Substitutions in a nanobody against the GlcNAc-1-phosphotransferase gamma subunit

Let's begin with a tryptophan. It sits on a loop of our target, the MRH domain of human N-acetylglucosamine-1-phosphotransferase subunit gamma, and our starting nanobody gathers both framework and CDR side chains around it. Every structure and binding outcome here is a computational prediction, and none has been measured.

Here is the target: GKCFSLVESTYKYEFCPFHNVTQHEQTFRWNAYSGILGIWHEWEIANNTFTGMWMRDGDACRSRSRQSKVELACGKSNRLAHVSEPSTCVYALTFETPLVCHP

And here is the starting nanobody: EVQLVESGGRLVRTGGSLRLSCAASGFTVRYYRMGWFRQAPGKEREVVAAIAKRLNIATHASFVKGRFTISRDNAKNTVYLQMNSLKPEDTAVYYCAAREDDKNSDDEEETYWGQGTQVTVSS

Predicted complex (target, then binder):
């Protein structure tokens, strides 16, 4: 399926809906980090509306697995708008899409 | 104890093909960054290909692009280098390398090396 990328600082992030979220270090060396921040797990549903996508079981990080929550936001086109790491090994992505726009 | 044992190196003619194997013990190849390096006489060791842990995401050096392919067989705990369209310039000792690829790891983390396997490409 189609994937969406965002380059931020020294990392490129790639979100492939219903597949995974990955992170790739943008340095040239053989062991530059390239790993999984989460694999498609389940929808987040609030008030009978799909609000996000939970991406779990990513690469090991300390005593847990990396995971990501992809928040769906209304936008004119499909794009990965924002990525952050609000707590260690937990990632928050904002994915803009017309599919969640309200009338 | 971590060990990497390369095999499959031999003399081949220009244009030939060869598959190298790297059997690992003491760790699971699925969870490590694996790579192939080579060193020709009088030259520095250089990266040929690398593969990310858990994902089938591979990178290849530009000088081998389209000719060499790294792959991993988790059931056999083995990494391969498929070498096609071989040239005399590919003559070298080929080394398998492993490193725990965790972005929170110190850059001082040890890289494990095999003893190497000789590939010789004749004119």
């Amino acid at each position: 399926g189609k994937c969406f990328s965002l380059v931020e600082s020294t990392y490129k992030y790639e979100f492939c809906p219903f597949h995974n979220v990955t992170q790739h270090e943008q340095t040239f060396r053989w062991n530059a980090y390239s790993g999984i921040l989460g694999i498609w797990h389940e929808w987040e549903i609030a008030n009978n509306t799909f609000t996000g996508m939970w991406m779990r079981d990513g690469d090991a990080c300390r005593s847990r697995s990396r995971q990501s929550k992809v928040e769906l936001a209304c936008g004119k086109s499909n794009r990965l708008a924002h990525v952050s790491e609000p707590s260690t090994c937990v990632y928050a992505l904002t994915f803009e899409t017309p599919l969640v726009c309200h009338p | 104890e971590v060990q990497l044992v390369e095999s499959g190196g031999r003399l081949v003619r220009t244009g030939g093909s060869l598959r190298l194997s790297c059997a690992a013990s003491g760790f699971t190849v699925r969870y490590y960054r694996m790579g192939w390096f080579r060193q020709a006489p009088g030259k520095e060791r250089e990266v040929v290909a690398a593969i990310a842990k858990r994902l089938n995401i591979a990178t290849h050096a530009s000088f081998v692009k389209g000719r060499f392919t790294i792959s991993r067989d988790n059931a056999k705990n083995t990494v391969y280098l498929q070498m096609n369209s071989l040239k005399p310039e590919d003559t070298a000792v080929y080394y398998c390398a492993a490193r725990e690829d965790d972005k929170n790891s110190d850059d001082e983390e040890e890289t494990y090396w095999g003893q190497g396997t000789q590939v010789t490409v004749s004119s």

Numbering runs sequentially along each chain, with no antibody scheme. The tryptophan is target Trp30, and around it lie binder Arg33, Phe37, Val47, Ala97, Arg99 and Thr111. CDR2 meets the target's strands near Ile36 and Asp59, while CDR3 reaches toward target Tyr33 and Arg66. Each trial modifies the best design so far, which we call the baseline, and is judged against it.

1. We start with D101N in CDR3, where the aspartate rests against target Tyr33. The result is a slight predicted gain, and we keep it. Asn101 holds the Tyr33 contact and adds a hydrogen bond to the backbone of target Asn31. The likely advantage is that an amide can donate hydrogen bonds, which a carboxylate cannot.

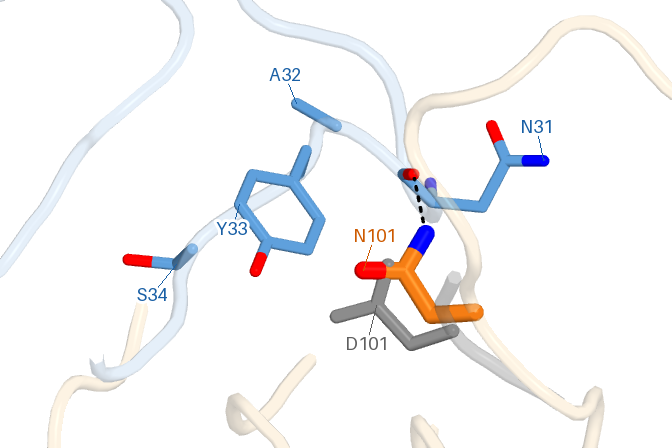
D101N is shown with target Asn31, Ala32, Tyr33 and Ser34, the old side chain in gray, the new in orange and the target residues in blue. Throughout, dashed lines are the polar contacts of just the one model drawn; the description keeps to bonds found in a majority of the models.

2. E108P replaces a CDR3 glutamate that has no lasting contact with the target. Predicted binding hardly moves, so the baseline stays. Proline finds no partner either. Elsewhere, binder Asp102 takes over from Lys103 against target Tyr33, part of a reshuffle with no apparent net benefit.

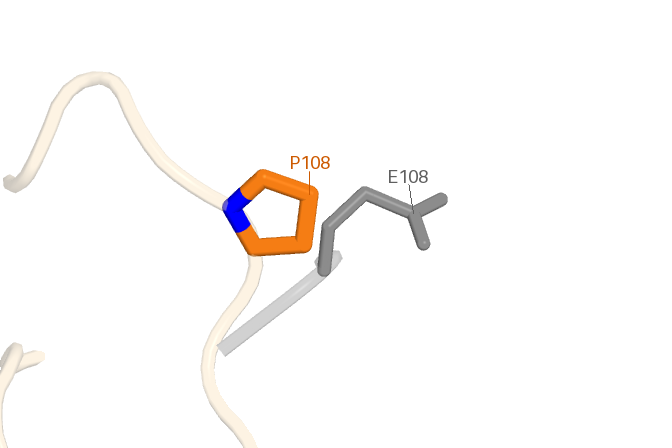
E108P is shown with the old binder laid onto the new pose and no target residue near enough to draw.

3. K103E reverses the charge of a CDR3 lysine that hydrogen-bonds to target Gln23 and Tyr91 and lies against Gln23 and Tyr33. This is expected to reduce affinity sharply, and we drop it. No reliable binding arrangement emerges. Glutamate is shorter and cannot donate lysine's hydrogen bonds, which may account for the loss.

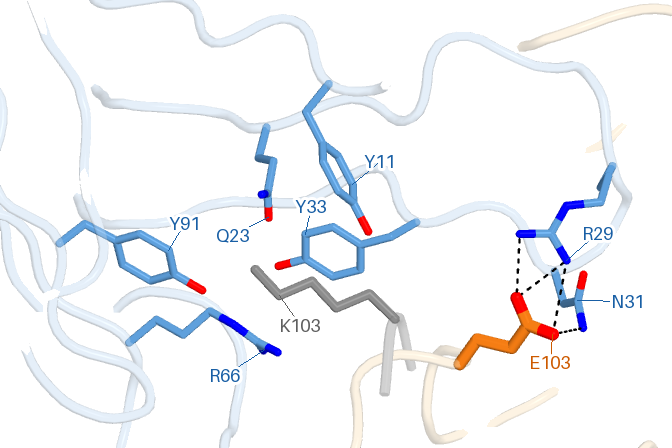
K103E is shown among target residues including Gln23, Tyr33, Arg66 and Tyr91.

4. K103S puts a small, neutral side chain in place of the same lysine, beside target Gln23, Tyr33 and Tyr91. It underperforms in silico, and lysine stays. The complex is too uncertain to read contacts from, but serine probably lacks the reach to serve those partners.

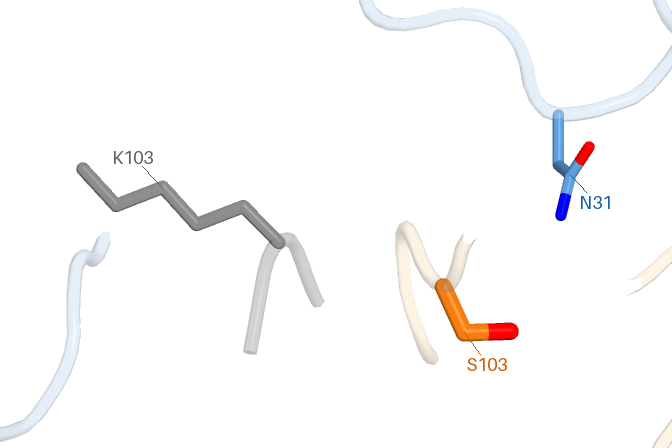
K103S is shown near target Asn31, with the old binder laid onto the new pose.

5. Now to CDR1 and R33W. Binder Arg33 leans on target Trp30 and hydrogen-bonds to the backbone of Trp30 and Ala32. We see a large predicted loss and keep the arginine. The variant cannot be placed with confidence; perhaps a broad, rigid indole does not fit beside the target's own.

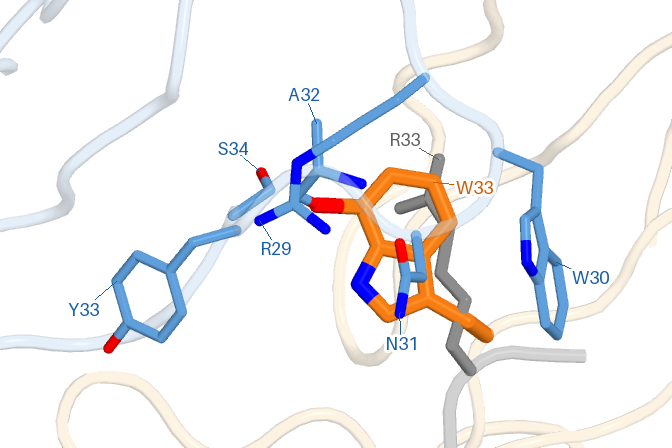
R33W is shown beside the target stretch from Arg29 to Ser34.

6. R33M and T111L come together. Both old residues, in CDR1 and CDR3 respectively, touch target Trp30, and the arginine also bonds to that loop's backbone. The pair is predicted to impair binding and is set aside. Without a trustworthy structure or either substitution tested alone, we cannot assign the blame.

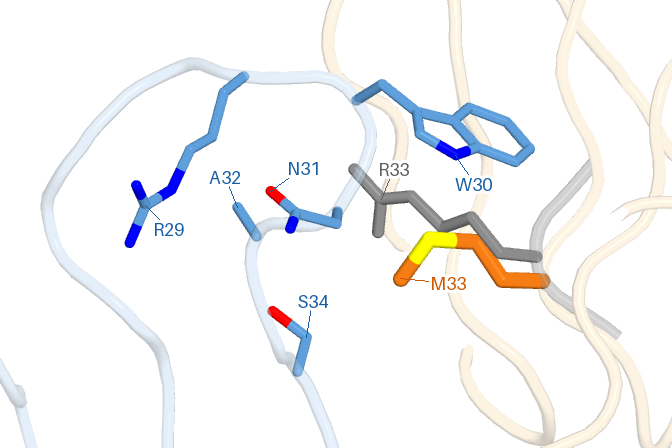
R33M is shown with target Arg29, Trp30, Asn31, Ala32 and Ser34.

7. R99Y changes a CDR3 arginine that lies against target Trp30. It comes out about level in silico, leaving the baseline as it is. Tyrosine touches both Trp30 and Asn31, but binder Ala50 loses Trp30 and Leu55 loses target Thr22, so gains and losses across the interface may cancel.

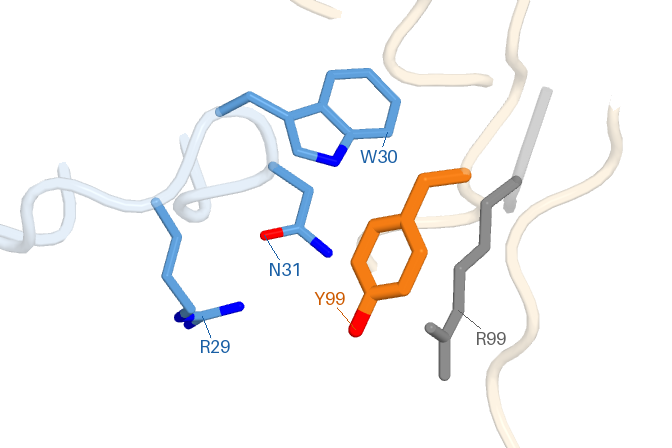
R99Y is shown with target Arg29, Trp30 and Asn31.

8. Next door, E100R reverses the charge of a residue with no steady target partner. This is predicted to improve binding, and it becomes the baseline. Arginine has no steady partner either. Binder Lys53 gains a hydrogen bond to the backbone of target Ser34, while binder Asp102 loses its salt bridge to target Arg66. These contacts do not clearly explain the gain, which may be indirect.

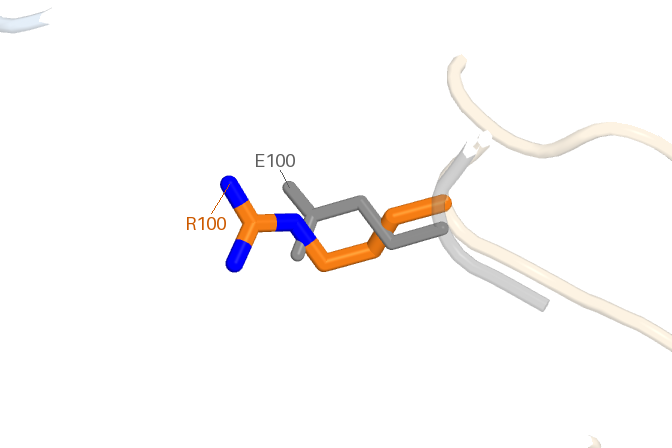
E100R is shown with no target residue near enough to draw.

9. With R99I we return to binder Arg99, which now touches target Trp30 and Asn31. The substitution is expected to enhance affinity, and we carry it forward. Isoleucine keeps both neighbours, although binder Thr111 slips off Trp30. A compact hydrophobic group may fit here better than arginine or tyrosine, though tyrosine was tried on an earlier baseline.

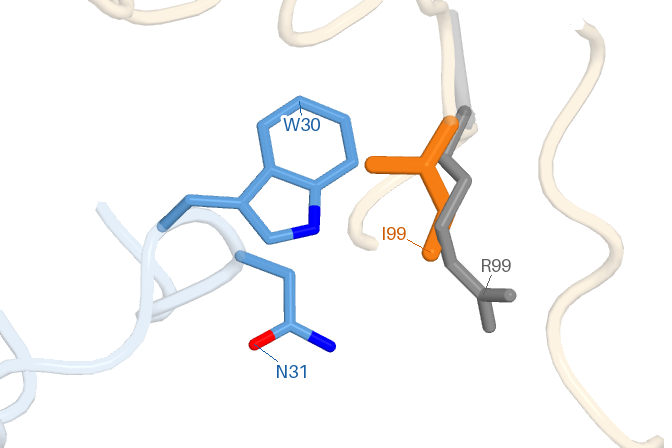
R99I is shown with target Trp30 and Asn31.

10. N104Y alters a CDR3 asparagine that hydrogen-bonds to target Arg66 and touches Cys89. Predicted affinity is essentially unchanged, and asparagine remains. Tyrosine bonds to target Glu85 instead and lies against Glu85, Thr88 and Cys89. Binder Asn101 meanwhile loses target Tyr33, so this looks like an even trade.

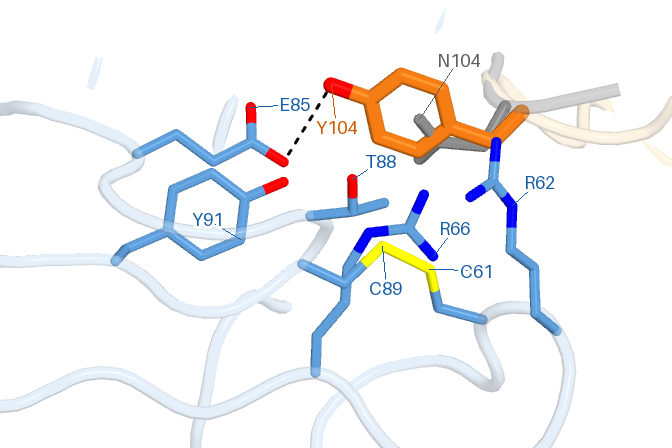
N104Y is shown among target residues including Arg66, Glu85, Thr88 and Cys89.

11. D102Y replaces a CDR3 aspartate that now only grazes target Arg66. This is predicted to diminish binding greatly, so we discard it. There is no dependable complex to inspect. The ring may be too bulky, or the negative charge may matter near Arg66 even without close contact.

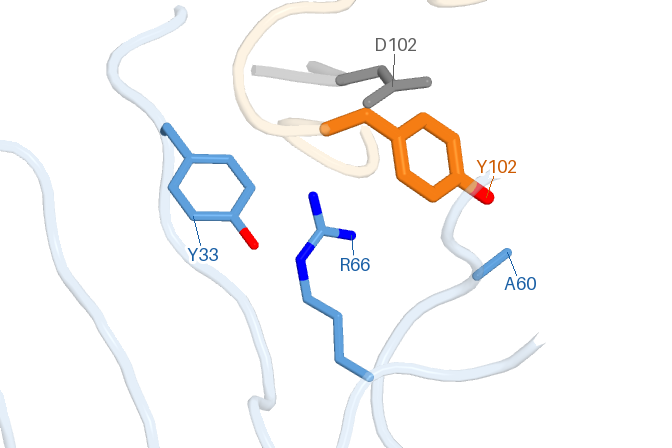
D102Y is shown with target Tyr33, Ala60 and Arg66.

12. Consider K103P. The lysine currently touches target Tyr11 and Tyr33, bonds to Gln23 and Tyr91, and sits near the like charge of Arg66. The outcome is a predicted loss, and the baseline holds. Proline retains only Tyr33, and binder Lys53 loses its salt bridge to target Asp59. Any relief from repulsion seems too small to repay the missing contacts.

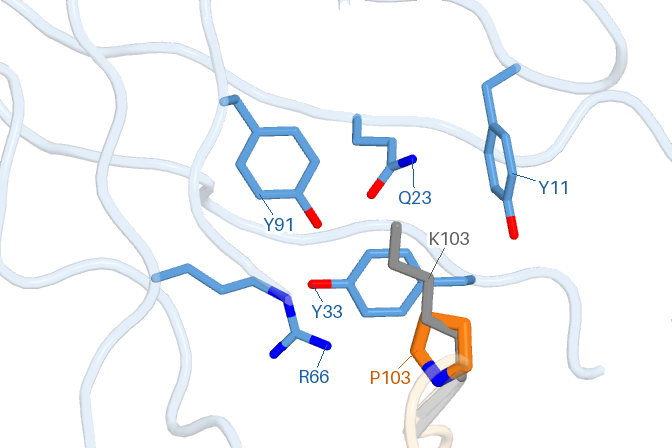
K103P is shown with target Tyr11, Gln23, Tyr33, Arg66 and Tyr91.

13. In CDR2, R54K changes an arginine that rests on target Ile36, bonds to the backbone of Asp57 and Gly58, and forms a salt bridge with Asp59. The variant underperforms badly in silico and is dropped. It finds no convincing pose despite keeping the charge, which suggests that the site needs arginine's flat guanidinium group, able to donate hydrogen bonds in several directions.

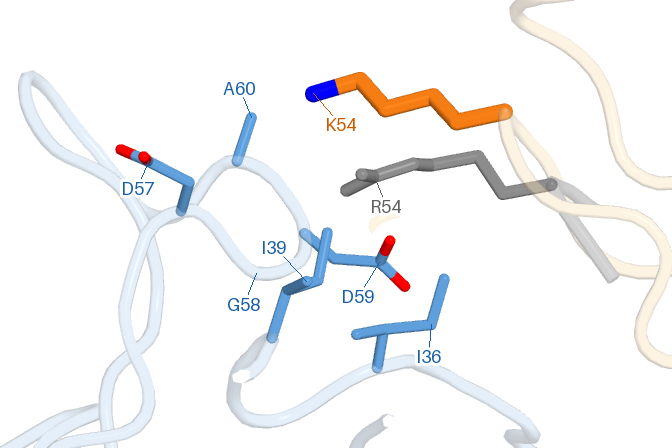
R54K is shown with target residues including Ile36, Asp57, Gly58 and Asp59.

14. K103I puts a branched hydrocarbon where lysine meets target Tyr11 and Tyr33 and bonds to Gln23 and Tyr91. Affinity is expected to fall, so we keep lysine. Isoleucine still touches Tyr11 and Tyr33 but makes neither hydrogen bond. Taking the variants here together, we can infer that packing alone is insufficient and that the charged tip matters.

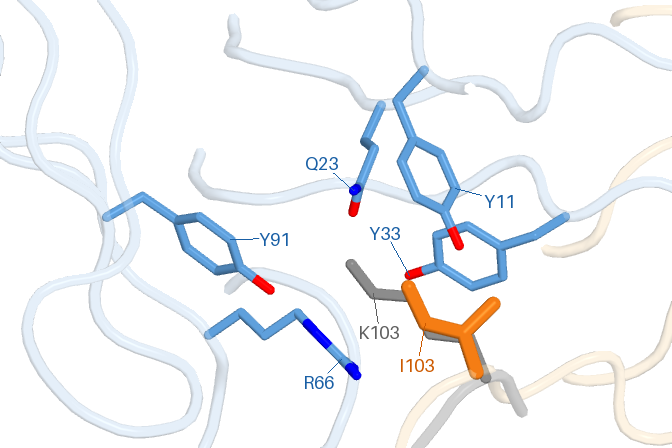
K103I is shown with target Tyr11, Gln23, Tyr33, Arg66 and Tyr91.

15. R33I revisits the CDR1 arginine, now touching target Trp30 and Asn31 and bonding to the backbone of Trp30 and Ala32. Predicted binding stays about the same, and the substitution is not adopted. Isoleucine preserves the packing without the hydrogen bonds, and binder Ala50 gains contact with Trp30. Fit may therefore count for more here than those bonds.

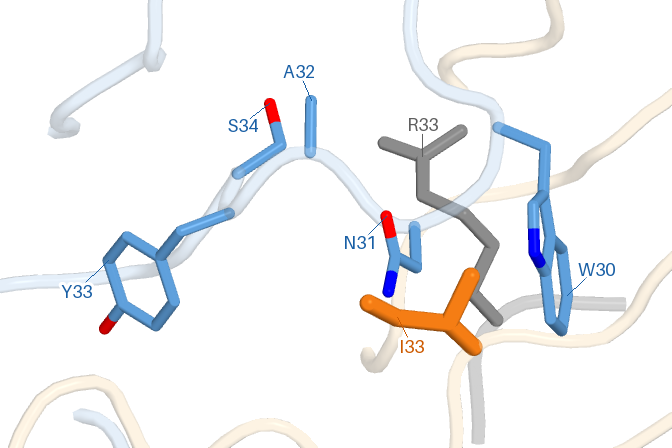
R33I is shown beside the target stretch from Trp30 to Ser34.

16. N101S shortens the CDR3 asparagine, which by now bonds to the backbone of target Asn31, Ala32 and Ser34 and touches Tyr33. The predicted loss is large, and asparagine stays. No binding mode is clear, but a short hydroxyl side chain probably cannot span the backbone as the amide does.

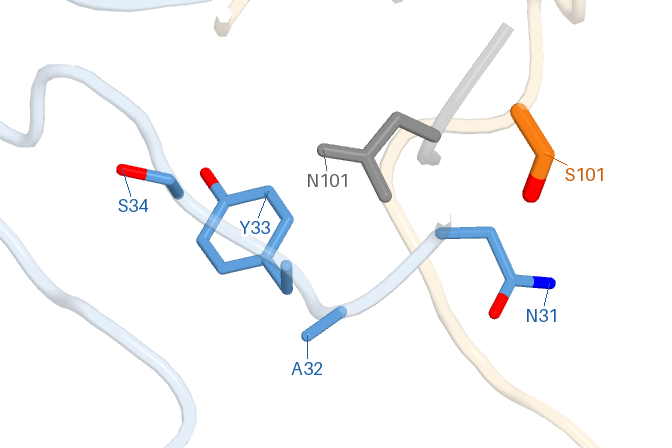
N101S is shown with target Asn31, Ala32, Tyr33 and Ser34.

17. G35W adds an indole at the end of CDR1, where binder Gly35 just brushes target Trp30. It is predicted to impair binding severely and is left behind. The binder's placement becomes uncertain. A plausible reading is that glycine leaves room that the target's tryptophan needs.

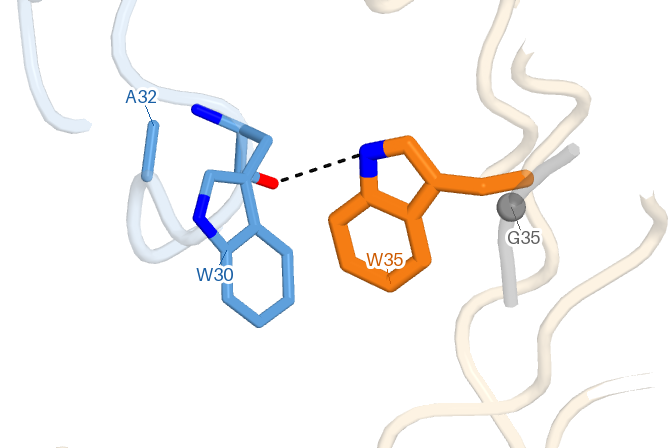
G35W is shown with target Trp30 and Ala32.

18. D102E and E110P arrive together in CDR3. Asp102 is in marginal contact with target Arg66, and Glu110 has no regular partner on the target. The pair is predicted to boost binding and becomes the baseline. Glu102 only skims target Tyr33, while Pro110 settles against Trp30. Binder Ala50 also meets Trp30, and Arg100 and Asn101 gain hydrogen bonds to target Asn31, though Ala97 leaves Trp30 and Lys103 loses its bond to target Gln23. A snugger fit around the loop is plausible, but we cannot credit either substitution alone.

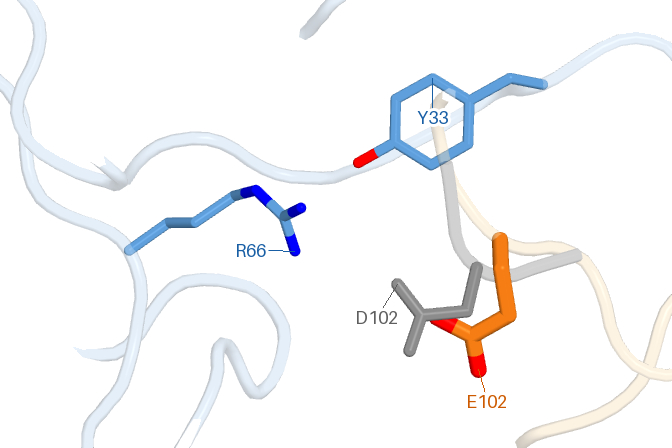
D102E is shown with target Tyr33 and Arg66.

19. I57N makes a CDR2 position polar where isoleucine lightly touches target His24. There is no appreciable predicted change, and the baseline stands. Asparagine touches His24 just as lightly, suggesting that this position contributes little.

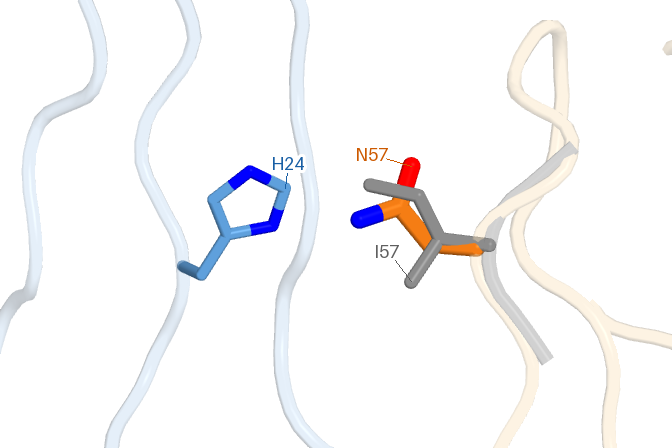
I57N is shown with target His24.

Our best design is thus the one from trial 18, carrying R99I, E100R, D101N, D102E and E110P. It far outperforms the starting nanobody in silico, although confidence in its modelled interface is only moderate.

Here is its sequence: EVQLVESGGRLVRTGGSLRLSCAASGFTVRYYRMGWFRQAPGKEREVVAAIAKRLNIATHASFVKGRFTISRDNAKNTVYLQMNSLKPEDTAVYYCAAIRNEKNSDDEEPTYWGQGTQVTVSS

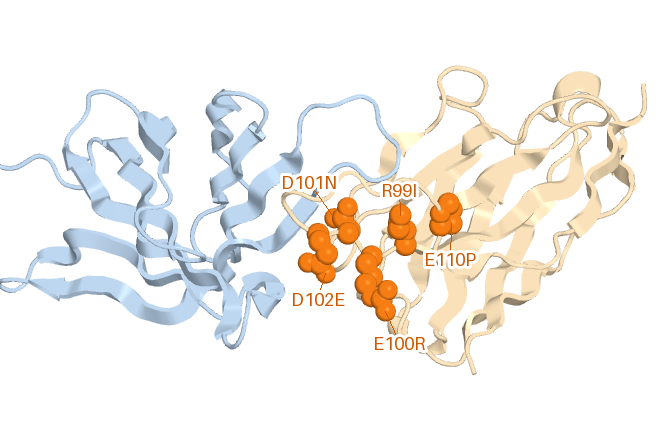
The final complex is shown with the target in pale blue, the binder in pale orange and the side chains that differ from the start as orange spheres.

So what does this target want? First, the predictions favor a largely nonpolar pocket with room for target Trp30, lined by binder Phe37, Val47, Ala50, Ile99 and Pro110, with arginine or isoleucine at 33 and glycine at 35. Second, they favor hydrogen bonds along that same target loop, notably from an asparagine at binder position 101. Binder Glu108 also engages target Arg29 through Asn31 in the final model, though it is untested in that setting.

Beyond the loop, they favor binder Arg54 against target Gly58 and Asp59, with Lys53 and Leu55 making contacts alongside. They also favor the long, positive Lys103, which ends up against target Tyr11 and Tyr33, bonded to Tyr91 and paired with Glu85. Binder position 102 does well with an acidic residue, and 100 does better with arginine than with glutamate.

The predictions argue against tryptophan at binder positions 33 and 35, tyrosine at 102, serine at 101, lysine at 54 and every replacement tried for Lys103. At this site, a matching charge does not guarantee an equivalent side chain, and a residue with little contact may still be a poor place for a large ring.